Target, a DNA-binding response regulator of the OmpR family: MPYTILVADDEPAIRTMLEVILSADGHEIVAVPDGKAALDYLRDHTPDVMLLDIKMPHMDGFEICSRVKRVKRLRDTPVLLLTGFDDDQTRDHAKLVGADDIVYKPLSGKNLRGRVNQLVAARRP

Starting antibody Fv, with heavy (HC) and light (LC) chains each numbered sequentially: VH: QVQLQESGPGLVKPSETLSLTCTVSGFLDEFSGLHWVRQAPGKGLEWLGVIYLEGVPDYNTPFTSRLTISVDTSKNQFSLKLSSVTAADTAVYYCARDLLTGIPHWGQGTLVTVSS VL: EIVLTQSPDFQSVTPKEKVTITCRASQSVFFSLHWYQQKPDQSPKLLIKHADVLDSGIPSRFSGSGSGTDFTLTINSLEAEDAATYYCQQSYSYQITFGQGTKLEIK

Backbone model:
């Protein structure tokens, strides 16, 4: 059964690349360009997993992750944060807001699919 | 269009419990954070805590032993109880609502005086 | 606890001048820094969110900048109605904190 994956990243090339990578396993991809669009989608839908770029205009991936984890309907949906920054503060804050994983850009397609599949498999219904 | 209104007694005796209710008119979406913030006369803003519609609060650390915030979604209300008050708790109390980034919606505030 | 220190505490200003207010955080708060205006006997009003985004309905003479530990609120061409106290606030930590405030008065 295909999973629904929400992807939020403000760079169109990254969104297209994520759609290609993740569609290879037959998943349904909902790609949005910013945090507001991600939040608007989440008001009406419960995806199976979320991939959120940390740095986005208006609302960042940390803020969305933190709130999603406080909403009963959404708190069990795995959140994978995407970032170009590999530093201790970013890693520590990702843990603080309750992110389930963090992946550093540039992305590896095989590695990303593997991490997404692990998160979905570990998810409780 | 969300509007918030604080209500409760304006005078509370020392050692008693300060109790306030915020009534929200309009739709509270599930991403709302519901805050209490106070301001002593002539002083700055002091965050007290936040509660989410699932009823899980976060409190400002110095207040954790005295403060209870609760929400009643059926009445579109959330409440503040602050026990064992002293004159230092005299302040204008604001209820407020966030939508993740900043706190755009505030009540008009209510003055609570702690005095014998 | 993340302490926000504003500068100056008080400033007397002339209309049409450019005004800057700074907020320094005791540790990095990324972009999770917001600015509020409060007029006497009124509730705080959100001006700037996420360091540099104007809230809906805020005049374009207001702007914000900065990231990490150092943030600035700028009022370009001050108007008389801008006399107020201004607060920065961080939401990086679950323990939300406000700066001590900066009071602007008209000369």
């Amino acid at each position: 059964m295909p999973y629904t994956i929400l992807v939020a990243d403000d760079e169109p090339a990254i969104r297209t690349m994520l759609e290609v990578i993740l569609s290879a396993d037959g998943h349904e991809i909902v790609a949005v360009p910013d945090g507001k669009a991600a939040l608007d989608y989440l008001r009406d839908h419960t995806p199976d997993v979320m991939l959120l770029d940390i740095k986005m205009p208006h609302m960042d991936g940390f803020e969305i992750c933190s709130r999603v984890k406080r909403v009963k309907r959404l708190r069990d949906t795995p959140v994978l944060l995407l970032t170009g920054f590999d530093d201790d503060q970013t890693r520590d804050h990702a843990k603080l807001v309750g992110a389930d994983d963090i992946v550093y850009k540039p992305l590896s397609g095989k590695n990303l699919r593997g991490r997404v599949n692990q998160l979905v498999a570990a998810r409780r219904p | 269009q969300v509007q918030l209104q604080e209500s409760g007694p304006g005078l509370v005796k020392p050692s008693e419990t300060l109790s306030l209710t915020c009534t929200v008119s309009g739709f509270l979406d599930e991403f709302s954070g519901l805050h209490w913030v106070r301001q002593a006369p002539g002083k700055g803003l002091e965050w007290l805590g936040v509660i989410y519609l699932e009823g899980v609060p976060d409190y400002n650390t110095p207040f954790t032993s005295r403060l209870t915030i609760s929400v009643d979604t059926s009445k579109n209300q959330f409440s503040l109880k602050l026990s064992s008050v002293t004159a230092a708790d005299t302040a204008v109390y604001y209820c407020a609502r966030d939508l993740l980034t900043g706190i755009p919606h505030w009540g008009q505030g209510t003055l609570v005086t702690v005095s014998s | 606890e993340i302490v926000l220190t504003q500068s100056p505490d008080f400033q007397s200003v002339t209309p049409k001048e450019k005004v800057t207010i700074t907020c320094r955080a005791s540790q990095s708060v990324f972009f999770s820094l917001h600015w509020y205006q409060q007029k006497p006997d009124q509730s705080p009003k959100l001006l700037i969110k996420h360091a540099d985004v104007l809230d809906s309905g805020i005049p374009s003479r207001f702007s914000g900048s900065g990231s990490g530990t150092d943030f600035t609120l700028t009022i370009n061409s001050l108007e008389a109605e801008d006399a107020a106290t201004y607060y920065c606030q961080q939401s990086y930590s679950y323990q939300i904190t406000f700066g001590q405030g900066t009071k602007l008065e008209i000369k």

All structures were computed, and every effect on binding was a prediction from the modelled interface rather than a measurement.

The first variant carried HC D98L, replacing a CDR-H3 aspartate that formed a salt bridge with target R67. Binding was predicted to worsen greatly relative to the start, which remained the working design. The variant could not be placed reliably on the target. Leucine has no charge, so the substitution probably left the arginine without a needed partner.

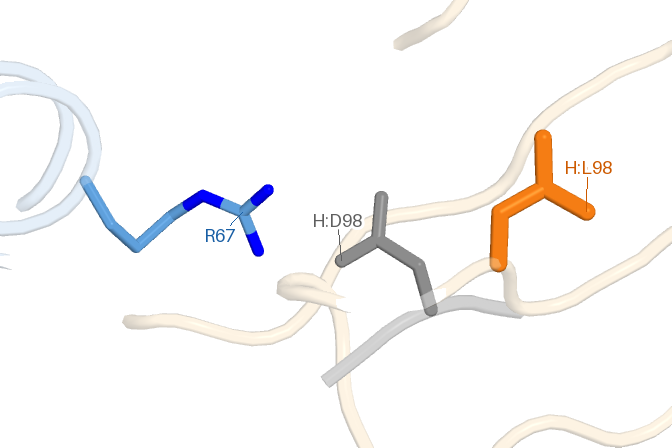
HC D98L laid onto the earlier design's pose, with the old side chain in gray, the new one in orange and target R67 in blue. Only one of the repeated predictions is pictured each time, with dashes for its possible hydrogen bonds; some don't hold up in repeat predictions, and the text doesn't count them.

HC F31W/L100V changed two hydrophobic residues. HC F31 in CDR-H1 nestled among target L39, L42, R43, R67, V71 and L74, while HC L100 in CDR-H3 touched target L39, I64 and R67. The computed interface was likely far worse than that of the working design. The tryptophan kept the old contacts, reached target V68 and hydrogen-bonded to the backbone of target L39. The valine lay against target M59, E63 and R67, and LC H50 lost its contacts with target H58 and E63. The larger ring may have shifted the antibody, although neither substitution was tested alone.

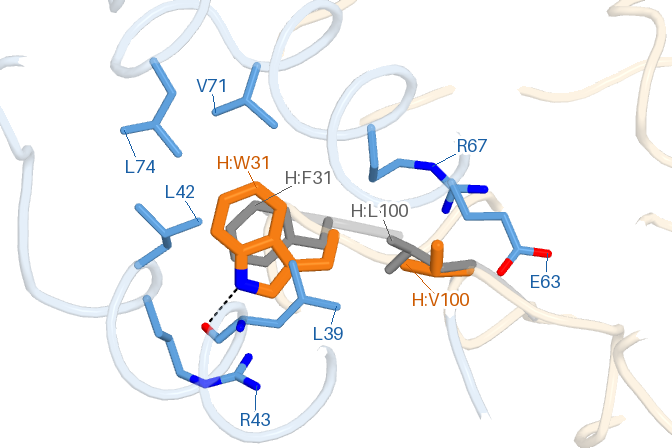
HC F31W/L100V with target L39, L42, R43, E63, R67, V71 and L74.

In HC G33K/LC V53E, the original CDR-H1 glycine only grazed target R67, and the CDR-L2 valine rested against target H58. The pair was predicted to leave the antibody's hold much looser. The glutamate hydrogen-bonded to target H58 and touched target P57, but the lysine put a positive charge beside target R67, which lost contact with HC Y52 and HC L100. Repulsion was a plausible cause, though it could not be separated from the LC change.

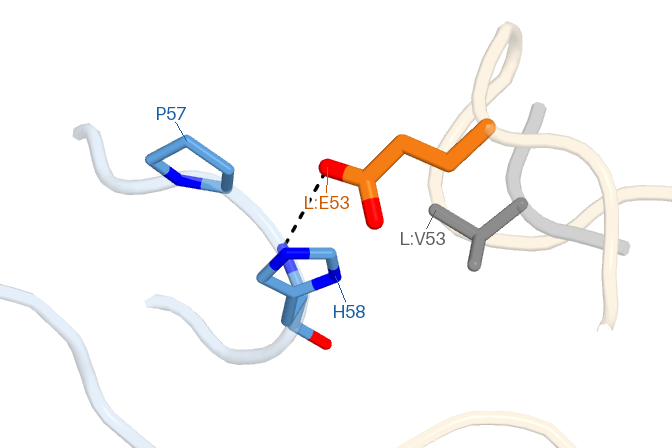
LC V53E with target P57 and H58.

HC F31Y/LC Y94V added a hydroxyl to the ring lying among target L39, L42, V71 and L74, and shortened a CDR-L3 residue that leaned on target R70. Predicted binding fell sharply. No dependable model of the complex emerged, so the new contacts were unknown. Burying a hydroxyl among hydrophobic side chains could have been costly, as could removing the LC ring.

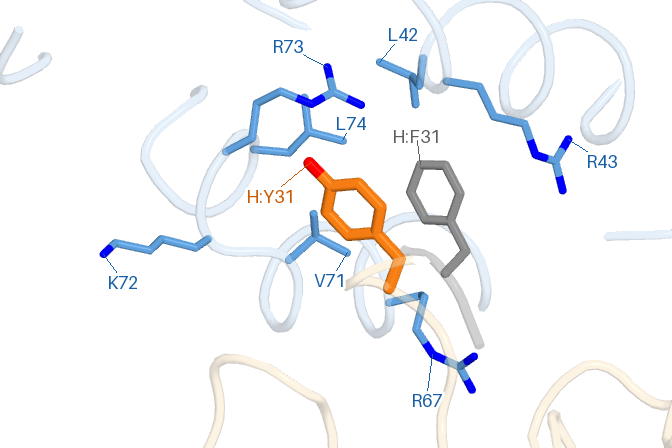
HC F31Y laid onto the earlier design's pose, with target L42, R43, R67, V71, K72, R73 and L74.

HC F31E/LC F30H replaced the same HC ring along with a CDR-L1 phenylalanine that touched target I54, D60 and F62. The interface was rated as likely much poorer than the working design's, and the binding geometry was uncertain. Glutamate is expensive to strip of water, and histidine is more polar than phenylalanine, so either could have weakened a hydrophobic contact.

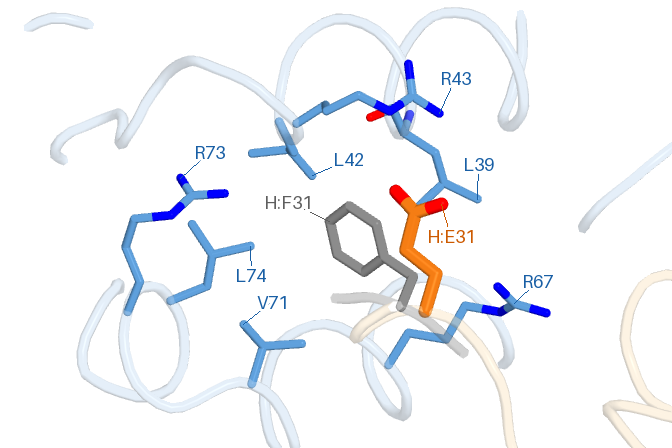
HC F31E with target L39, L42, R43, R67, V71, R73 and L74.

HC D98I put a branched hydrophobic residue in place of the aspartate paired with target R67. It was expected to loosen the hold greatly, and it gave no trustworthy bound arrangement. With leucine and isoleucine faring alike, the missing negative charge seemed a better explanation than the shape of either replacement.

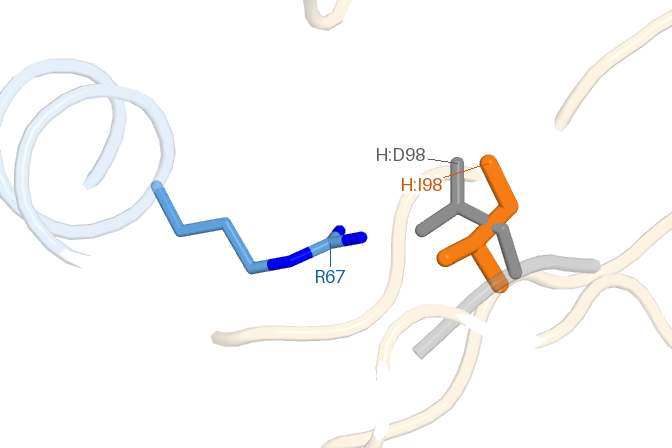
HC D98I with target R67.

HC Y52D exchanged a CDR-H2 tyrosine, which lay against target R67 and R70, for aspartate. Binding was predicted to become far weaker, and the antibody's position could not be established. An acid might seem a natural partner for two arginines, but an aromatic ring offers them a broad surface and possible cation–π interactions. The short aspartate probably could not replace that packing.

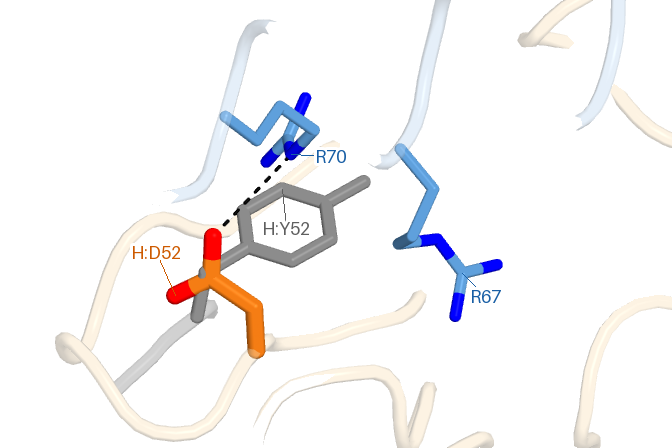
HC Y52D with target R67 and R70.

HC T101S removed a methyl group from a CDR-H3 threonine in light contact with target H58, M59 and E63. The computed interface was likely better than that of the working design, and the substitution was carried forward. The serine hydrogen-bonded to the backbone of target H58, and the backbone of HC V56 gained a hydrogen bond to target R70. Losing the methyl may have freed the hydroxyl to turn toward a partner.

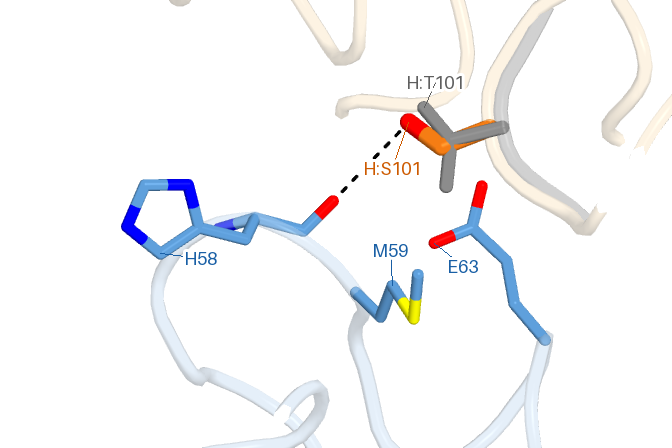
HC T101S with target H58, M59 and E63.

Next came HC L100V/LC V53S. In the updated working design, the leucine touched target L39, M59 and R67, and the LC valine touched target H58. The pair was predicted to tighten the hold, and both substitutions joined HC T101S in the working design. HC V100 kept the leucine's partners and added target E63, while LC S53 hydrogen-bonded to target H58. HC S101 gained a hydrogen bond to target E63, although HC V56 lost its bond to target R70. A better polar fit around target H58 and E63 may have been responsible, but neither substitution could be credited alone. HC L100V had also appeared beside HC F31W, so that earlier loss now seemed more likely to reflect the tryptophan or the different background.

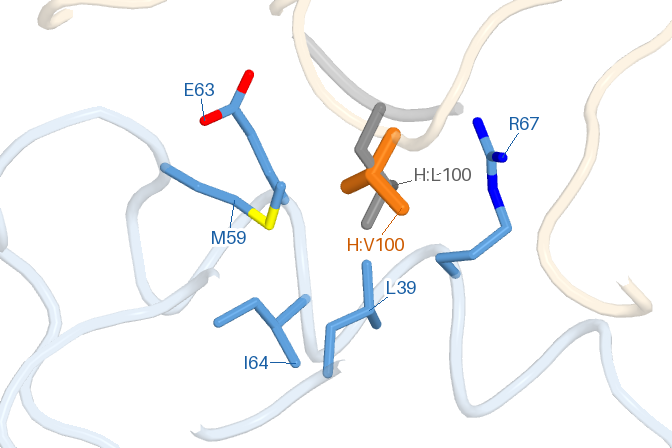
HC L100V with target L39, M59, E63, I64 and R67.

HC E54S/LC S32Y altered a CDR-H2 glutamate that rested on target K72 and a CDR-L1 serine that just brushed target D60 and E63. Modelled binding worsened greatly. HC S54 hydrogen-bonded to the backbone of target R70, while LC Y32 bonded to target D60 and pressed against target F62, E63 and H93. However, LC F30, LC F31 and LC H50 lost contact with target F62, K55 and H58, respectively. The bulky tyrosine may have made its contacts at its neighbours' expense.

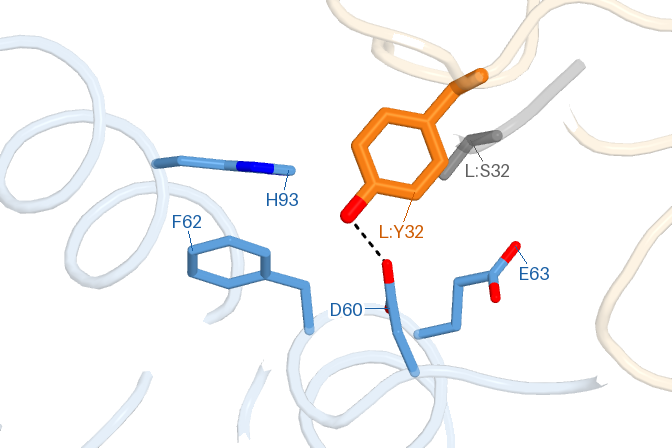
LC S32Y with target D60, F62, E63 and H93.

HC Y52F removed only the hydroxyl from the ring beside target R67 and R70. The interface was rated as likely about equal to that of the working design, which kept its tyrosine. Phenylalanine touched both arginines as before. Set against the aspartate variant, this suggested that the ring mattered and the hydroxyl added little.

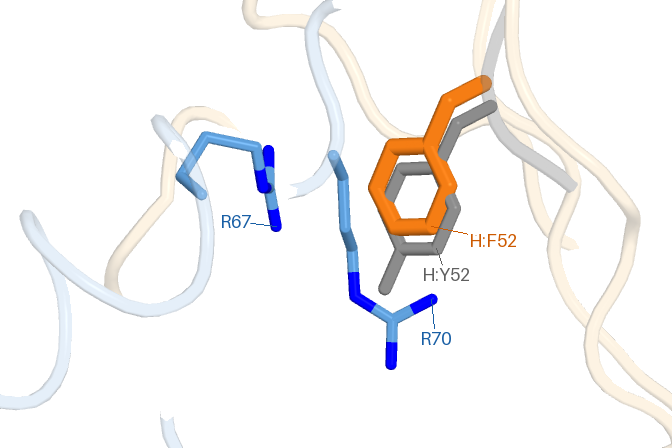
HC Y52F with target R67 and R70.

LC S32K placed a lysine where serine had scarcely reached target D60 and E63. The predicted hold became much looser. Lysine formed salt bridges with both acids, yet the hydrogen bonds from HC S101 to target E63 and from LC S53 to target H58 disappeared. As with tyrosine here, a larger side chain seemed to disturb nearby interactions, and complementary charge did not appear to repay the cost.

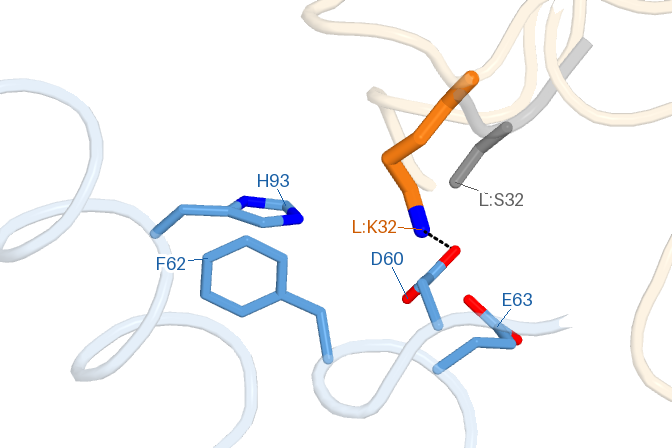
LC S32K with target D60, F62, E63 and H93.

HC E54S/LC S91T changed the glutamate beside target K72 and a CDR-L3 serine at the edge of target E63. Binding was predicted to stay about level, and neither substitution was kept. HC S54 again bonded to the backbone of target R70, and LC T91 remained in marginal contact with target E63. The apparent tolerance of HC E54S pointed to LC S32Y as the likelier problem in the earlier pair.

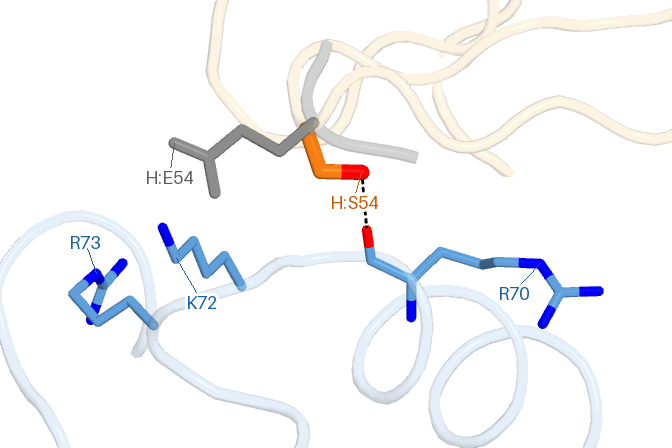
HC E54S with target R70, K72 and R73.

HC V100R introduced a long, positive side chain where valine fitted among target L39, M59, E63 and R67. The computed interface was likely far worse than the working design's, with no reliable placement of the antibody. Despite the nearby acid, arginine probably crowded this partly hydrophobic site or repelled target R67.

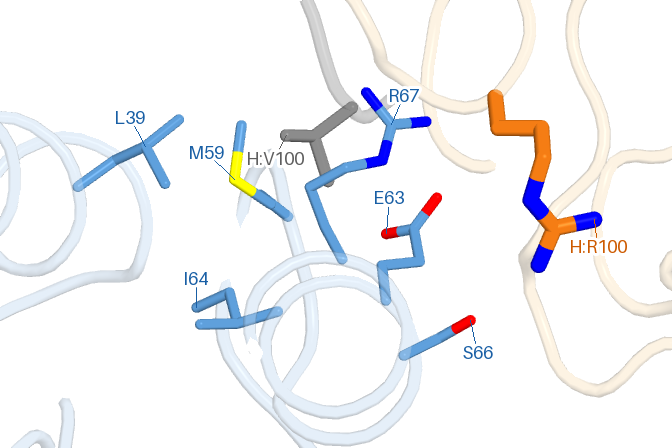
HC V100R laid onto the earlier design's pose, with target L39, M59, E63, I64, S66 and R67.

HC Y52T/LC Y92N replaced two tyrosines. The first lay against target R67 and R70, and the second, in CDR-L3, touched target H93 and hydrogen-bonded to target Q89. The pair was expected to leave the hold looser. HC T52 retained only a glancing contact with target R70, while LC N92 formed hydrogen bonds with target H93 but none with target Q89. Loss of the HC ring was consistent with the other variants at that position, although the LC change may also have contributed.

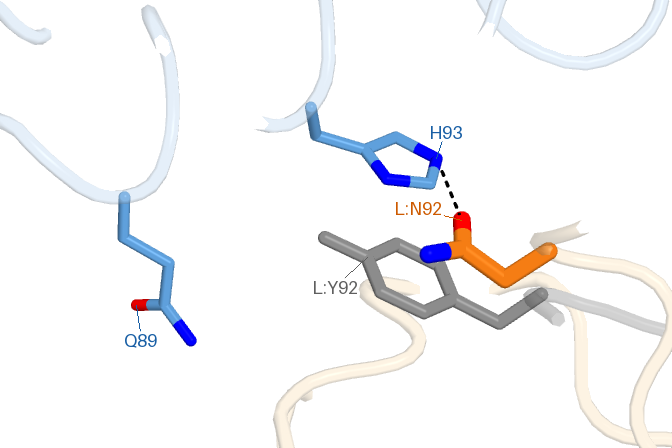
LC Y92N with target Q89 and H93.

The best design overall was HC L100V/HC T101S/LC V53S, which had a confidently modelled interface and was predicted to bind better than the start.

Its sequence was: VH: QVQLQESGPGLVKPSETLSLTCTVSGFLDEFSGLHWVRQAPGKGLEWLGVIYLEGVPDYNTPFTSRLTISVDTSKNQFSLKLSSVTAADTAVYYCARDLVSGIPHWGQGTLVTVSS VL: EIVLTQSPDFQSVTPKEKVTITCRASQSVFFSLHWYQQKPDQSPKLLIKHADSLDSGIPSRFSGSGSGTDFTLTINSLEAEDAATYYCQQSYSYQITFGQGTKLEIK

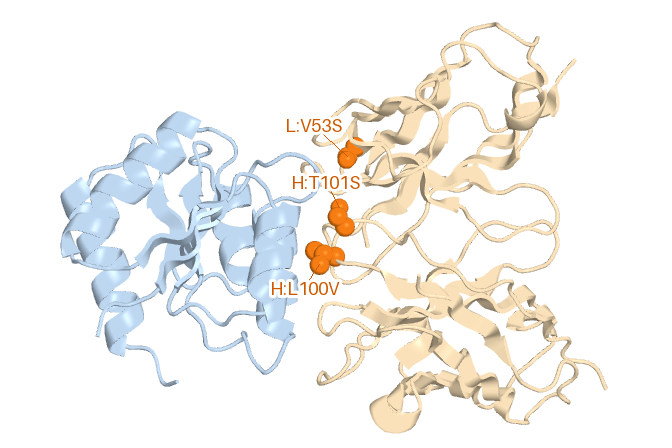
The final complex, with the target in pale blue, the antibody in pale orange and the side chains that differ from the start as orange spheres.

Taken together, the predictions favored a binder that surrounded target R67 with an acid at HC 98, an aromatic ring at HC 52 and a compact hydrophobic residue at HC 100. They favored phenylalanine at HC 31, among target L39, L42, V71 and L74, although its alternatives were tested only in pairs. Salt bridges from HC D29, HC E30 and HC D58 to target R43, R73 and R70, respectively, completed this basic region but were never varied. Around target H58 and E63, the preferred design used small hydrogen-bonding serines at LC 53 and HC 101, and it retained aromatic residues at LC 30, LC 92 and LC 94. The predictions argued against bringing positive charge near target R67, removing its acidic or aromatic partners, and putting a large side chain at LC 32, even one that made attractive contacts of its own.